Biochemist: The target is the glutathione transferase FosA, with this sequence: MGIAFNHTIIHSRDRDSSARFFTEVFGLPSAQEIGPFLNVTLEHGGNLDFATIAGDDITPQHYAFLVDEDDFDAIYGRITARGLEHWADPRGQHPGEINHNDGGRGVYFRDPSGHYLEIITRSYGSGETSGS

The starting minibinder has this sequence: RKNFVFTAKELQLAEQALQLARAAESPEANRAAREAYAERFREMGRPDVADYFLELYRERFEQ

Predicted starting complex, target first:
Amino acid sequence: MGIAFNHTIIHSRDRDSSARFFTEVFGLPSAQEIGPFLNVTLEHGGNLDFATIAGDDITPQHYAFLVDEDDFDAIYGRITARGLEHWADPRGQHPGEINHNDGGRGVYFRDPSGHYLEIITRSYGSGETSGS
Amino acid sequence: RKNFVFTAKELQLAEQALQLARAAESPEANRAAREAYAERFREMGRPDVADYFLELYRERFEQ
Repeated sequence: MGIAFNHTIIHSRDRDSSARFFTEVFGLPSAQEIGPFLNVTLEHGGNLDFATIAGDDITPQHYAFLVDEDDFDAIYGRITARGLEHWADPRGQHPGEINHNDGGRGVYFRDPSGHYLEIITRSYGSGETSGS
Repeated sequence: RKNFVFTAKELQLAEQALQLARAAESPEANRAAREAYAERFREMGRPDVADYFLELYRERFEQ
């Protein structure tokens, strides 16, 4: 009995394009249609429900995903193979780089709707170099 | 099926309708949830979404 994240809706310019981008880059099975959404189930629970909303109503959001080292290698390999812009930092000051925050690895990139996606191998604040 | 374009208000209602339809523990509860949300979508001027929610999960519960 506890609190577990179950799902969120991802606002998309086109749910089909966004869900396909996500599953292909993350190496996940194709999204399943559930009601008016395209659903992607994450390995350890949690669900992303992609929905199409008018484009000028989309406020970019930040979605971060904790992945193991092998998944980081695979995902980052697909990011680079597809020529996707990516950054070590959330402000875009370190293009084409990854970071090693908290003794792990991290990288930011954008989805087709302008959301900031991030993968990390260690939780924020889990390493000695993160301080307080 | 059709890729609906929602307003923010419509998306909130669509999510609620989906959650209630998925949570239904009997064919009767599922039908009641689908009919209630279809009526609300018709009142909002979205009969296309209303028709879709009448069919949501119908095959899973009714055969």

Structural biologist: Every verdict on binding comes from a predicted interface score, and the structures too are computed rather than measured.

Biochemist: What happens when the binder takes E15D and L56Q together?

Structural biologist: The pair is predicted to be neutral, so the starting design remains the incumbent, our best so far. Binder E15, in helix 1, rests against target I9, and loop residue L56 against target G35. The variant shortens the acid and makes the loop residue polar, but its placement is too uncertain to say what either then touches.

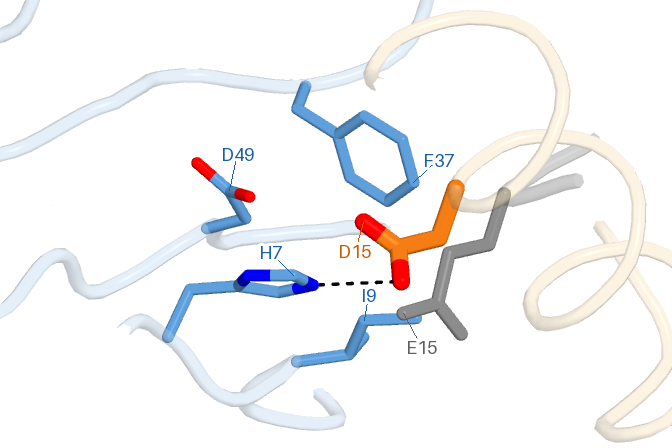
Binder E15D is shown with target H7, I9, F37 and D49, the old side chain in gray, the new one in orange and target residues in blue. Throughout, dashed lines are the polar contacts of just the one model drawn; the description keeps to bonds found in a majority of the models.

Biochemist: How about L11Y with E15N?

Structural biologist: This variant is inferior by the score. In helix 1, binder L11 nestles among target I9, H11, F37 and A51, a largely nonpolar patch. Tyrosine may be too bulky there, but no reliable bound arrangement emerges. The binder also loses its charge at position 15, so neither replacement can take the blame alone.

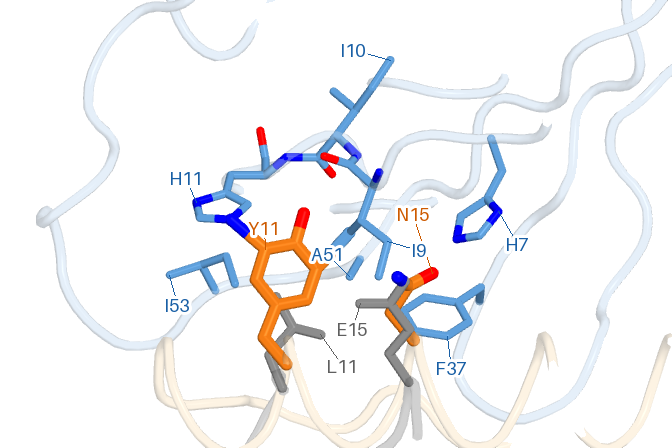
Binder L11Y and E15N appear with target H7, I9, H11, F37 and A51.

Biochemist: And E15D on its own?

Structural biologist: Predicted affinity is about the same, and the incumbent stays. Aspartate keeps the charge with one less methylene than the glutamate lying against target I9. Its own contacts are unresolved, but the extra length seems to matter little in this background.

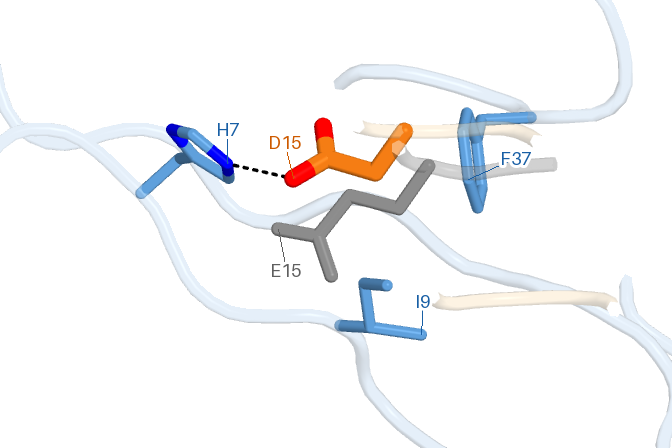
Binder E15D is drawn beside target H7, I9 and F37.

Biochemist: What does F6L do?

Structural biologist: It is predicted to be deleterious. F6, in the binder's opening loop, leans on target P36 while its backbone hydrogen-bonds to that of target T52. Aromatic faces pair well with proline rings, and leucine may be a poor substitute, though the variant has no dependable pose to confirm that.

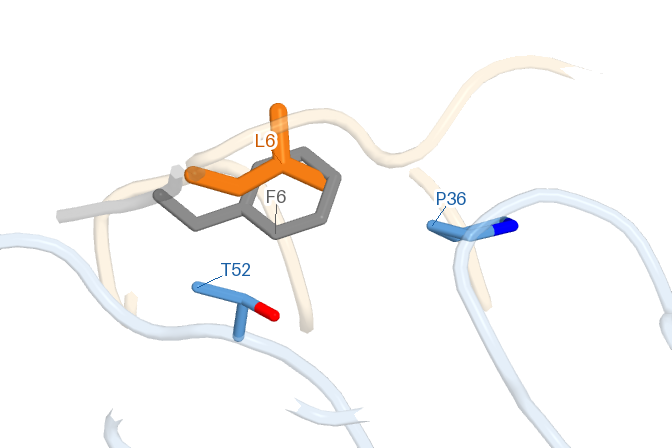
Binder F6L is shown with target P36 and T52.

Biochemist: What comes of L11A?

Structural biologist: The modelled interaction gets far stronger, and this becomes the incumbent. Where leucine pressed against target I9, H11, F37 and A51, alanine only grazes target I9, F37, A51 and I53. Elsewhere, the backbones of binder R1 and A8 gain hydrogen bonds to target E33 and D57, respectively, and binder E15 reaches target F37. My inference is that a small side chain lets the helix settle better, which also fits the earlier setback with tyrosine.

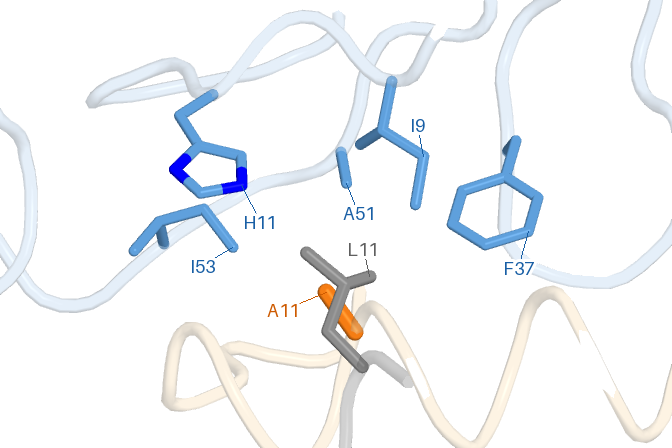
Binder L11A is drawn with target I9, H11, F37, A51 and I53.

Biochemist: On that background, what about F6L, Q12L and Y52H?

Structural biologist: That variant is expected to be a weaker binder. Binder L6 retains the contact with target P36 and the backbone bonds to target T52 and A54, while binder position 12 skims target I9 either way. In helix 3, histidine at binder position 52 still meets target G35, but loses tyrosine's hydrogen bond to that backbone and its contact with target P36. The new bonds from binder R1 and A8 also vanish. The replacements' separate shares are unknown.

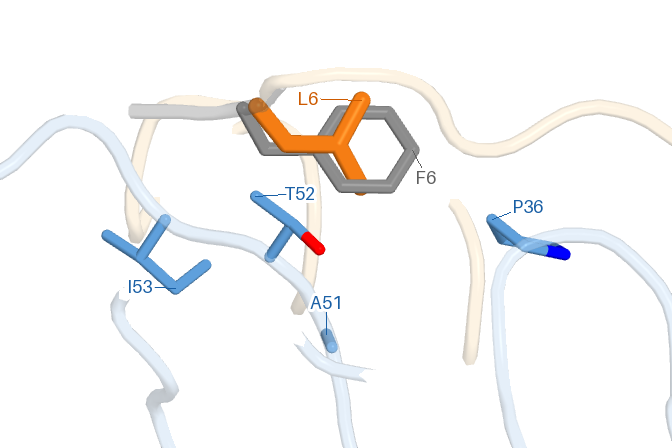
Binder F6L appears with target P36, A51, T52 and I53.

Biochemist: How does F6I with E15T fare?

Structural biologist: Predicted affinity is much lower. Binder I6 keeps the backbone pairing and still meets target P36. Binder T15 stays against target H7, I9 and F37, but lacks glutamate's hydrogen bond to that histidine. Hydrogen bonds from binder R1, A8 and Y52 disappear too. Losing the ring, the acid or both could be responsible, and removing a like charge near target D49 evidently does not compensate.

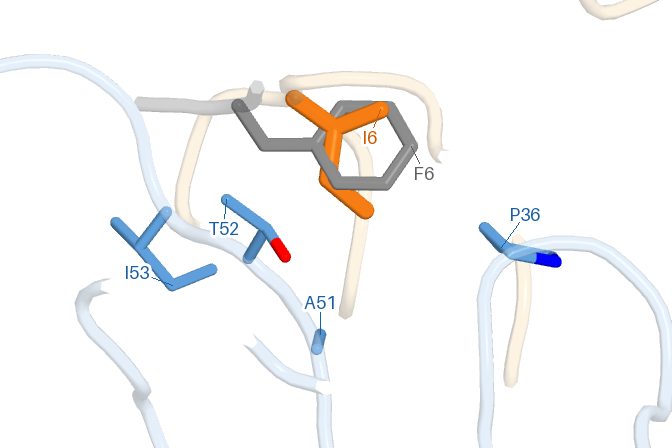
Binder F6I is shown with target P36, A51, T52 and I53.

Biochemist: And F6Y alone?

Structural biologist: The modelled interaction gets weaker. The backbone bonds to target T52 and A54 survive, but the ring no longer lies on target P36. Perhaps the added hydroxyl forces it to shift, so being aromatic seems insufficient here.

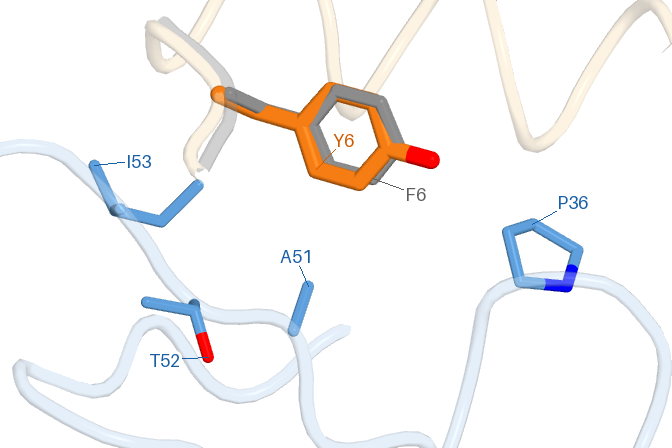
Binder F6Y is drawn beside target P36, A51, T52 and I53.

Biochemist: What is the result of R1Y, F4T and T7Y?

Structural biologist: It is far inferior by the score. All lie in the binder's opening loop, where R1 bonds through its backbone to target E33, F4 brushes target P36 and T52, and T7 brushes target I53 and D57. Redistributing bulky rings may disturb the loop's shape, but the variant cannot be placed with confidence, and no single cause is isolated.

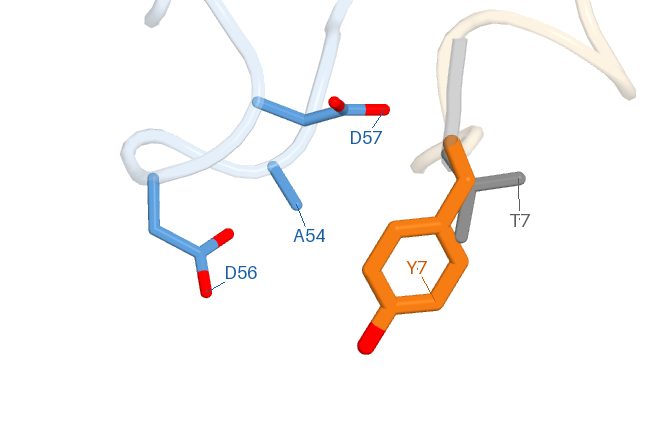
Binder T7Y appears with target A54, D56 and D57.

Biochemist: What about A8H?

Structural biologist: Predicted affinity is lower. Binder A8, early in helix 1, makes a backbone hydrogen bond to target D57. Histidine trades that for a contact with target H11, and the bond from binder R1 to target E33 goes as well. The larger side chain may nudge the binder out of position.

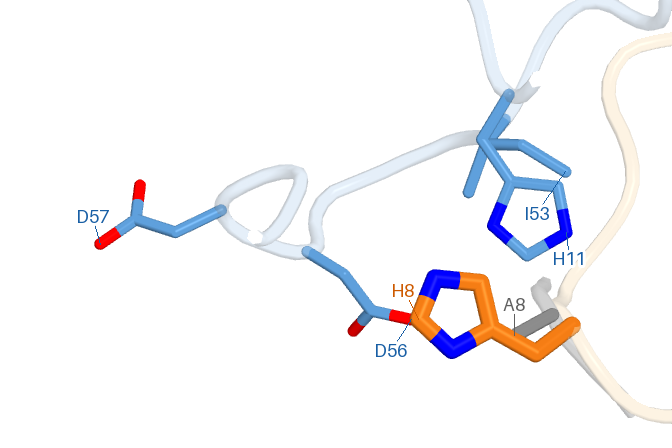
Binder A8H is shown with target H11, I53, D56 and D57.

Biochemist: How do Q12L, E15D and L18V do together?

Structural biologist: They are predicted to be beneficial, and all join L11A in the incumbent. Along binder helix 1, L12 only skims target I9, as glutamine did. Binder D15 keeps the hydrogen bond to target H7 and contacts with target I9 and F37, though it remains near the like-charged target D49. Binder V18 touches target I34 and P36, where leucine touched I34 and F37.

Elsewhere, binder K2 gains a salt bridge to target E33 as binder R1 loses its bond there. Binder N3 bonds to target D16, and binder A14 meets target F37. Shorter side chains may improve the seating, but the credit belongs to the set.

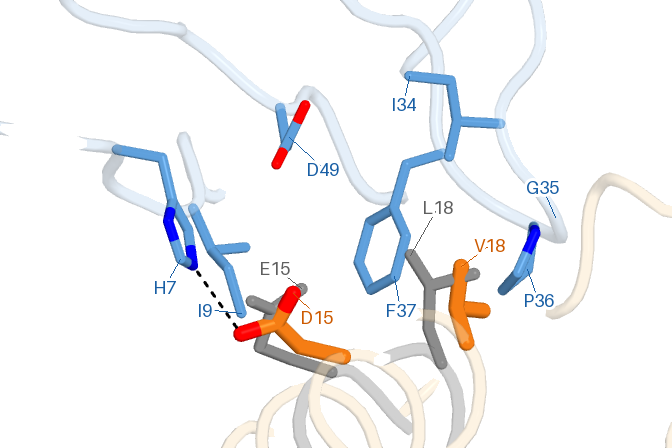
Binder E15D and L18V are drawn with target H7, I9, I34, P36, F37 and D49.

Biochemist: What does Y52T do to the binder?

Structural biologist: The score is essentially unchanged, so tyrosine stays. Threonine lies against target G35 just as tyrosine does. Binder Q19 and Y57 pick up contacts with target H7 and I34, respectively, while binder V18 leaves target P36. A large ring seems dispensable for covering this glycine.

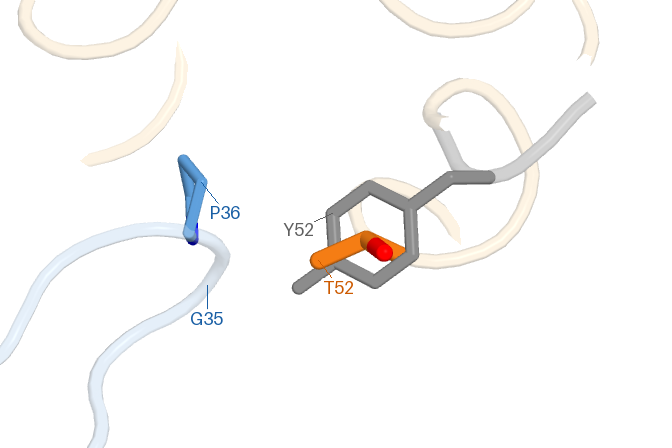
Binder Y52T appears beside target G35 and P36.

Biochemist: And Y52R?

Structural biologist: This is expected to be a much weaker binder. Arginine leaves target G35 for a salt bridge with target E33, and binder K2 loses its own bridge to that residue. Binder N3 also loses target D16, and binder V18 loses target P36. The arginine seems to compete for an acid that already has a partner, unsettling the opening loop.

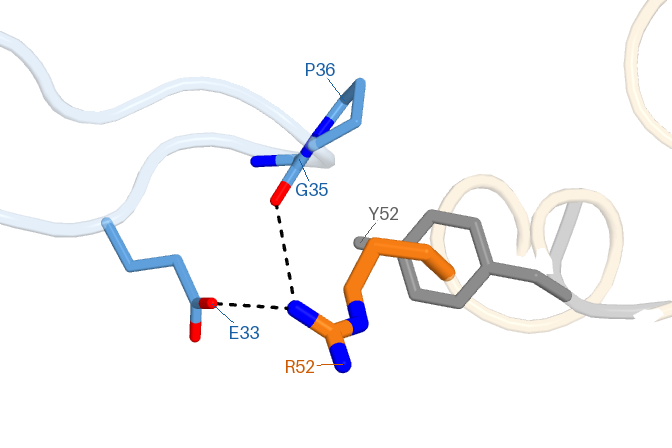
Binder Y52R is shown with target E33, G35 and P36.

Biochemist: What happens with A21L?

Structural biologist: It is superior by the score and is carried forward. Neither residue at this helix 1 position makes a consistent contact with the target. Binder L56 gains target G35 while binder V18 loses target P36, which hardly explains the result. Leucine might improve the binder's internal packing, but that is conjecture.

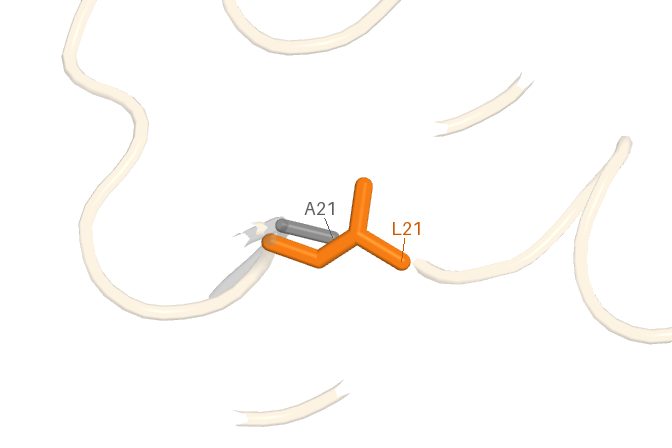
Binder A21L is shown with no target residue near enough to draw.

Biochemist: How about V5Y with T7K?

Structural biologist: Together they are predicted to be deleterious. Binder V5 rests on target A54, whereas tyrosine lies on target T52. Binder position 7 only brushes target I53 and D57 with either side chain. Nearby in the same loop, binder N3 loses its hydrogen bond to target D14, a plausible cost that I cannot assign to either replacement.

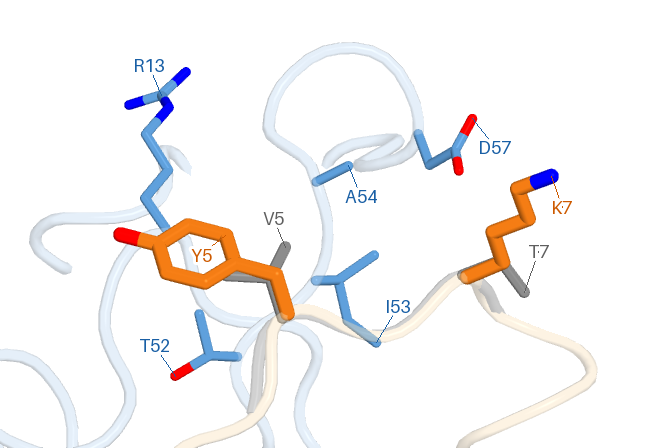
Binder V5Y and T7K appear with target R13, T52, I53, A54 and D57.

Biochemist: What follows from R1S and K9E?

Structural biologist: Predicted affinity is higher, and both enter the incumbent. Binder R1 only grazes target R15 and E33 by now, and serine has no lasting contact. Nor does binder position 9, in helix 1, before or after. The contacts do not explain the gain, though making the binder less positive may suit a target surface rich in acids.

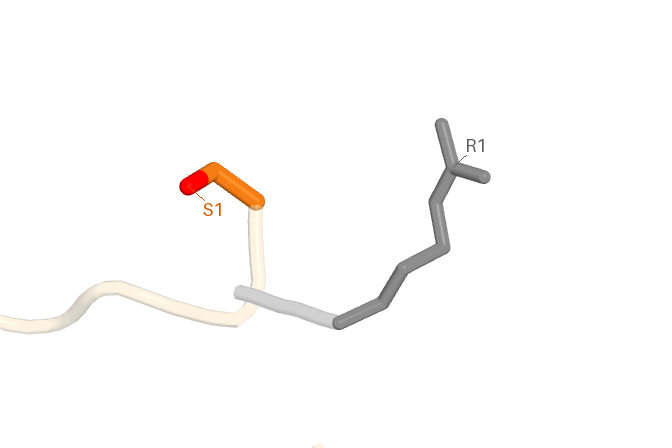
Binder R1S is shown with the old binder laid onto the new pose and no target residue near enough to draw.

Biochemist: What does F6L do in this background?

Structural biologist: The modelled interaction gets weaker. Leucine preserves the contact with target P36 and the backbone bonds to target T52 and A54, and binder A14 even gains a contact with that proline. No lost contact accounts for the outcome, so I infer that the flat phenyl ring fits better than a branched side chain.

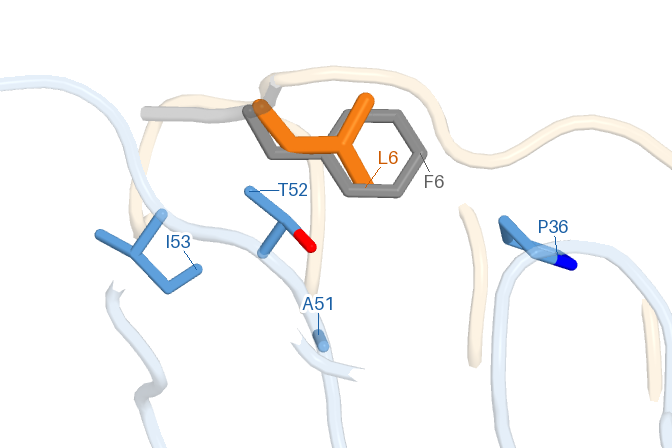
Binder F6L is drawn with target P36, A51, T52 and I53.

Biochemist: And A8I with A14W?

Structural biologist: Predicted affinity is far lower. In the incumbent's helix 1, A8 lightly touches target H11 and I53, and A14 sits against target F37. The variant has no trustworthy pose. Crowding of this close-fitting helix face is a reasonable guess, from either replacement or both.

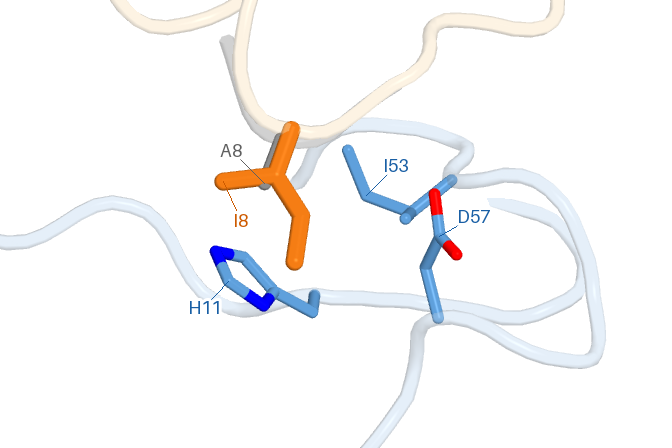
Binder A8I appears with target H11, I53 and D57.

Biochemist: What about F4Q?

Structural biologist: It is predicted to be strongly deleterious. Both side chains make only glancing contact with target P36 and T52, and binder K2 adds packing against target E33, so the contacts leave the drop unexplained. Phenylalanine may brace the opening loop against the rest of the binder in a way polar glutamine cannot.

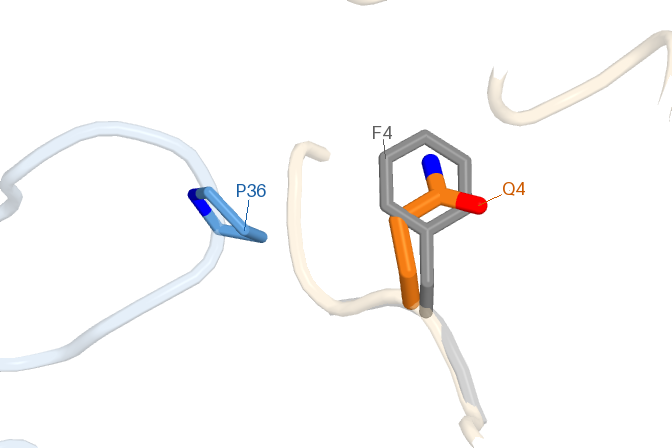
Binder F4Q is shown beside target P36.

Biochemist: Which design comes out best overall?

Structural biologist: The incumbent carrying R1S, K9E, L11A, Q12L, E15D, L18V and A21L. It is far superior to the start by the score, and its interface is predicted with confidence. Its sequence is: SKNFVFTAEEALLADQAVQLLRAAESPEANRAAREAYAERFREMGRPDVADYFLELYRERFEQ

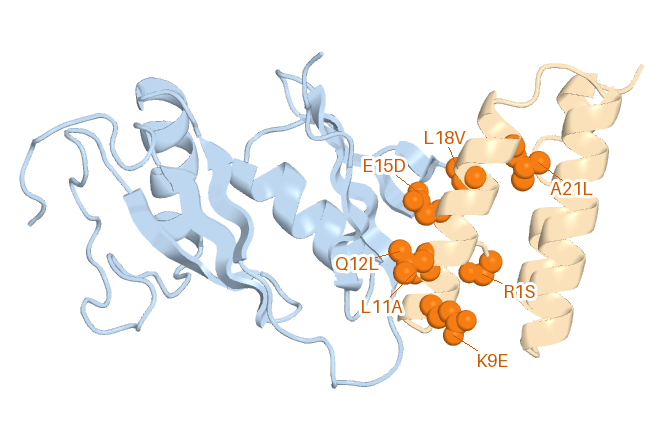
The whole final complex is shown with the target in pale blue, the binder in pale orange and side chains that differ from the start as orange spheres.

Biochemist: So what does this target want from a binder?

Structural biologist: The predictions favor an opening loop that pairs its backbone with target T52 and A54 and lays binder F6 on target P36. Binder K2 supplies a positive charge for target E33, N3 a small amide for target D14, D16 and T52, and V5 a compact nonpolar contact with target A54. Phenylalanine is also favored at binder position 4, despite its slight contact.

Along helix 1, they favor small side chains facing the patch around target I9 and F37: alanine at binder positions 8, 11 and 14, with the clearest evidence at 11. Binder D15 offers an acid to target H7 and V18 ends up against target F37, though these replacements help only as part of a set in the variants seen here. Binder R22, Y52 and F53 cover target I34, G35 and P36, respectively, with threonine tolerated at binder position 52. Away from the interface, binder L21 and the pairing of S1 with E9 are preferred.

The predictions argue against adding bulk to the helix's alanine face, replacing binder F4 or F6, and putting an arginine at binder position 52, where it appears to compete for target E33.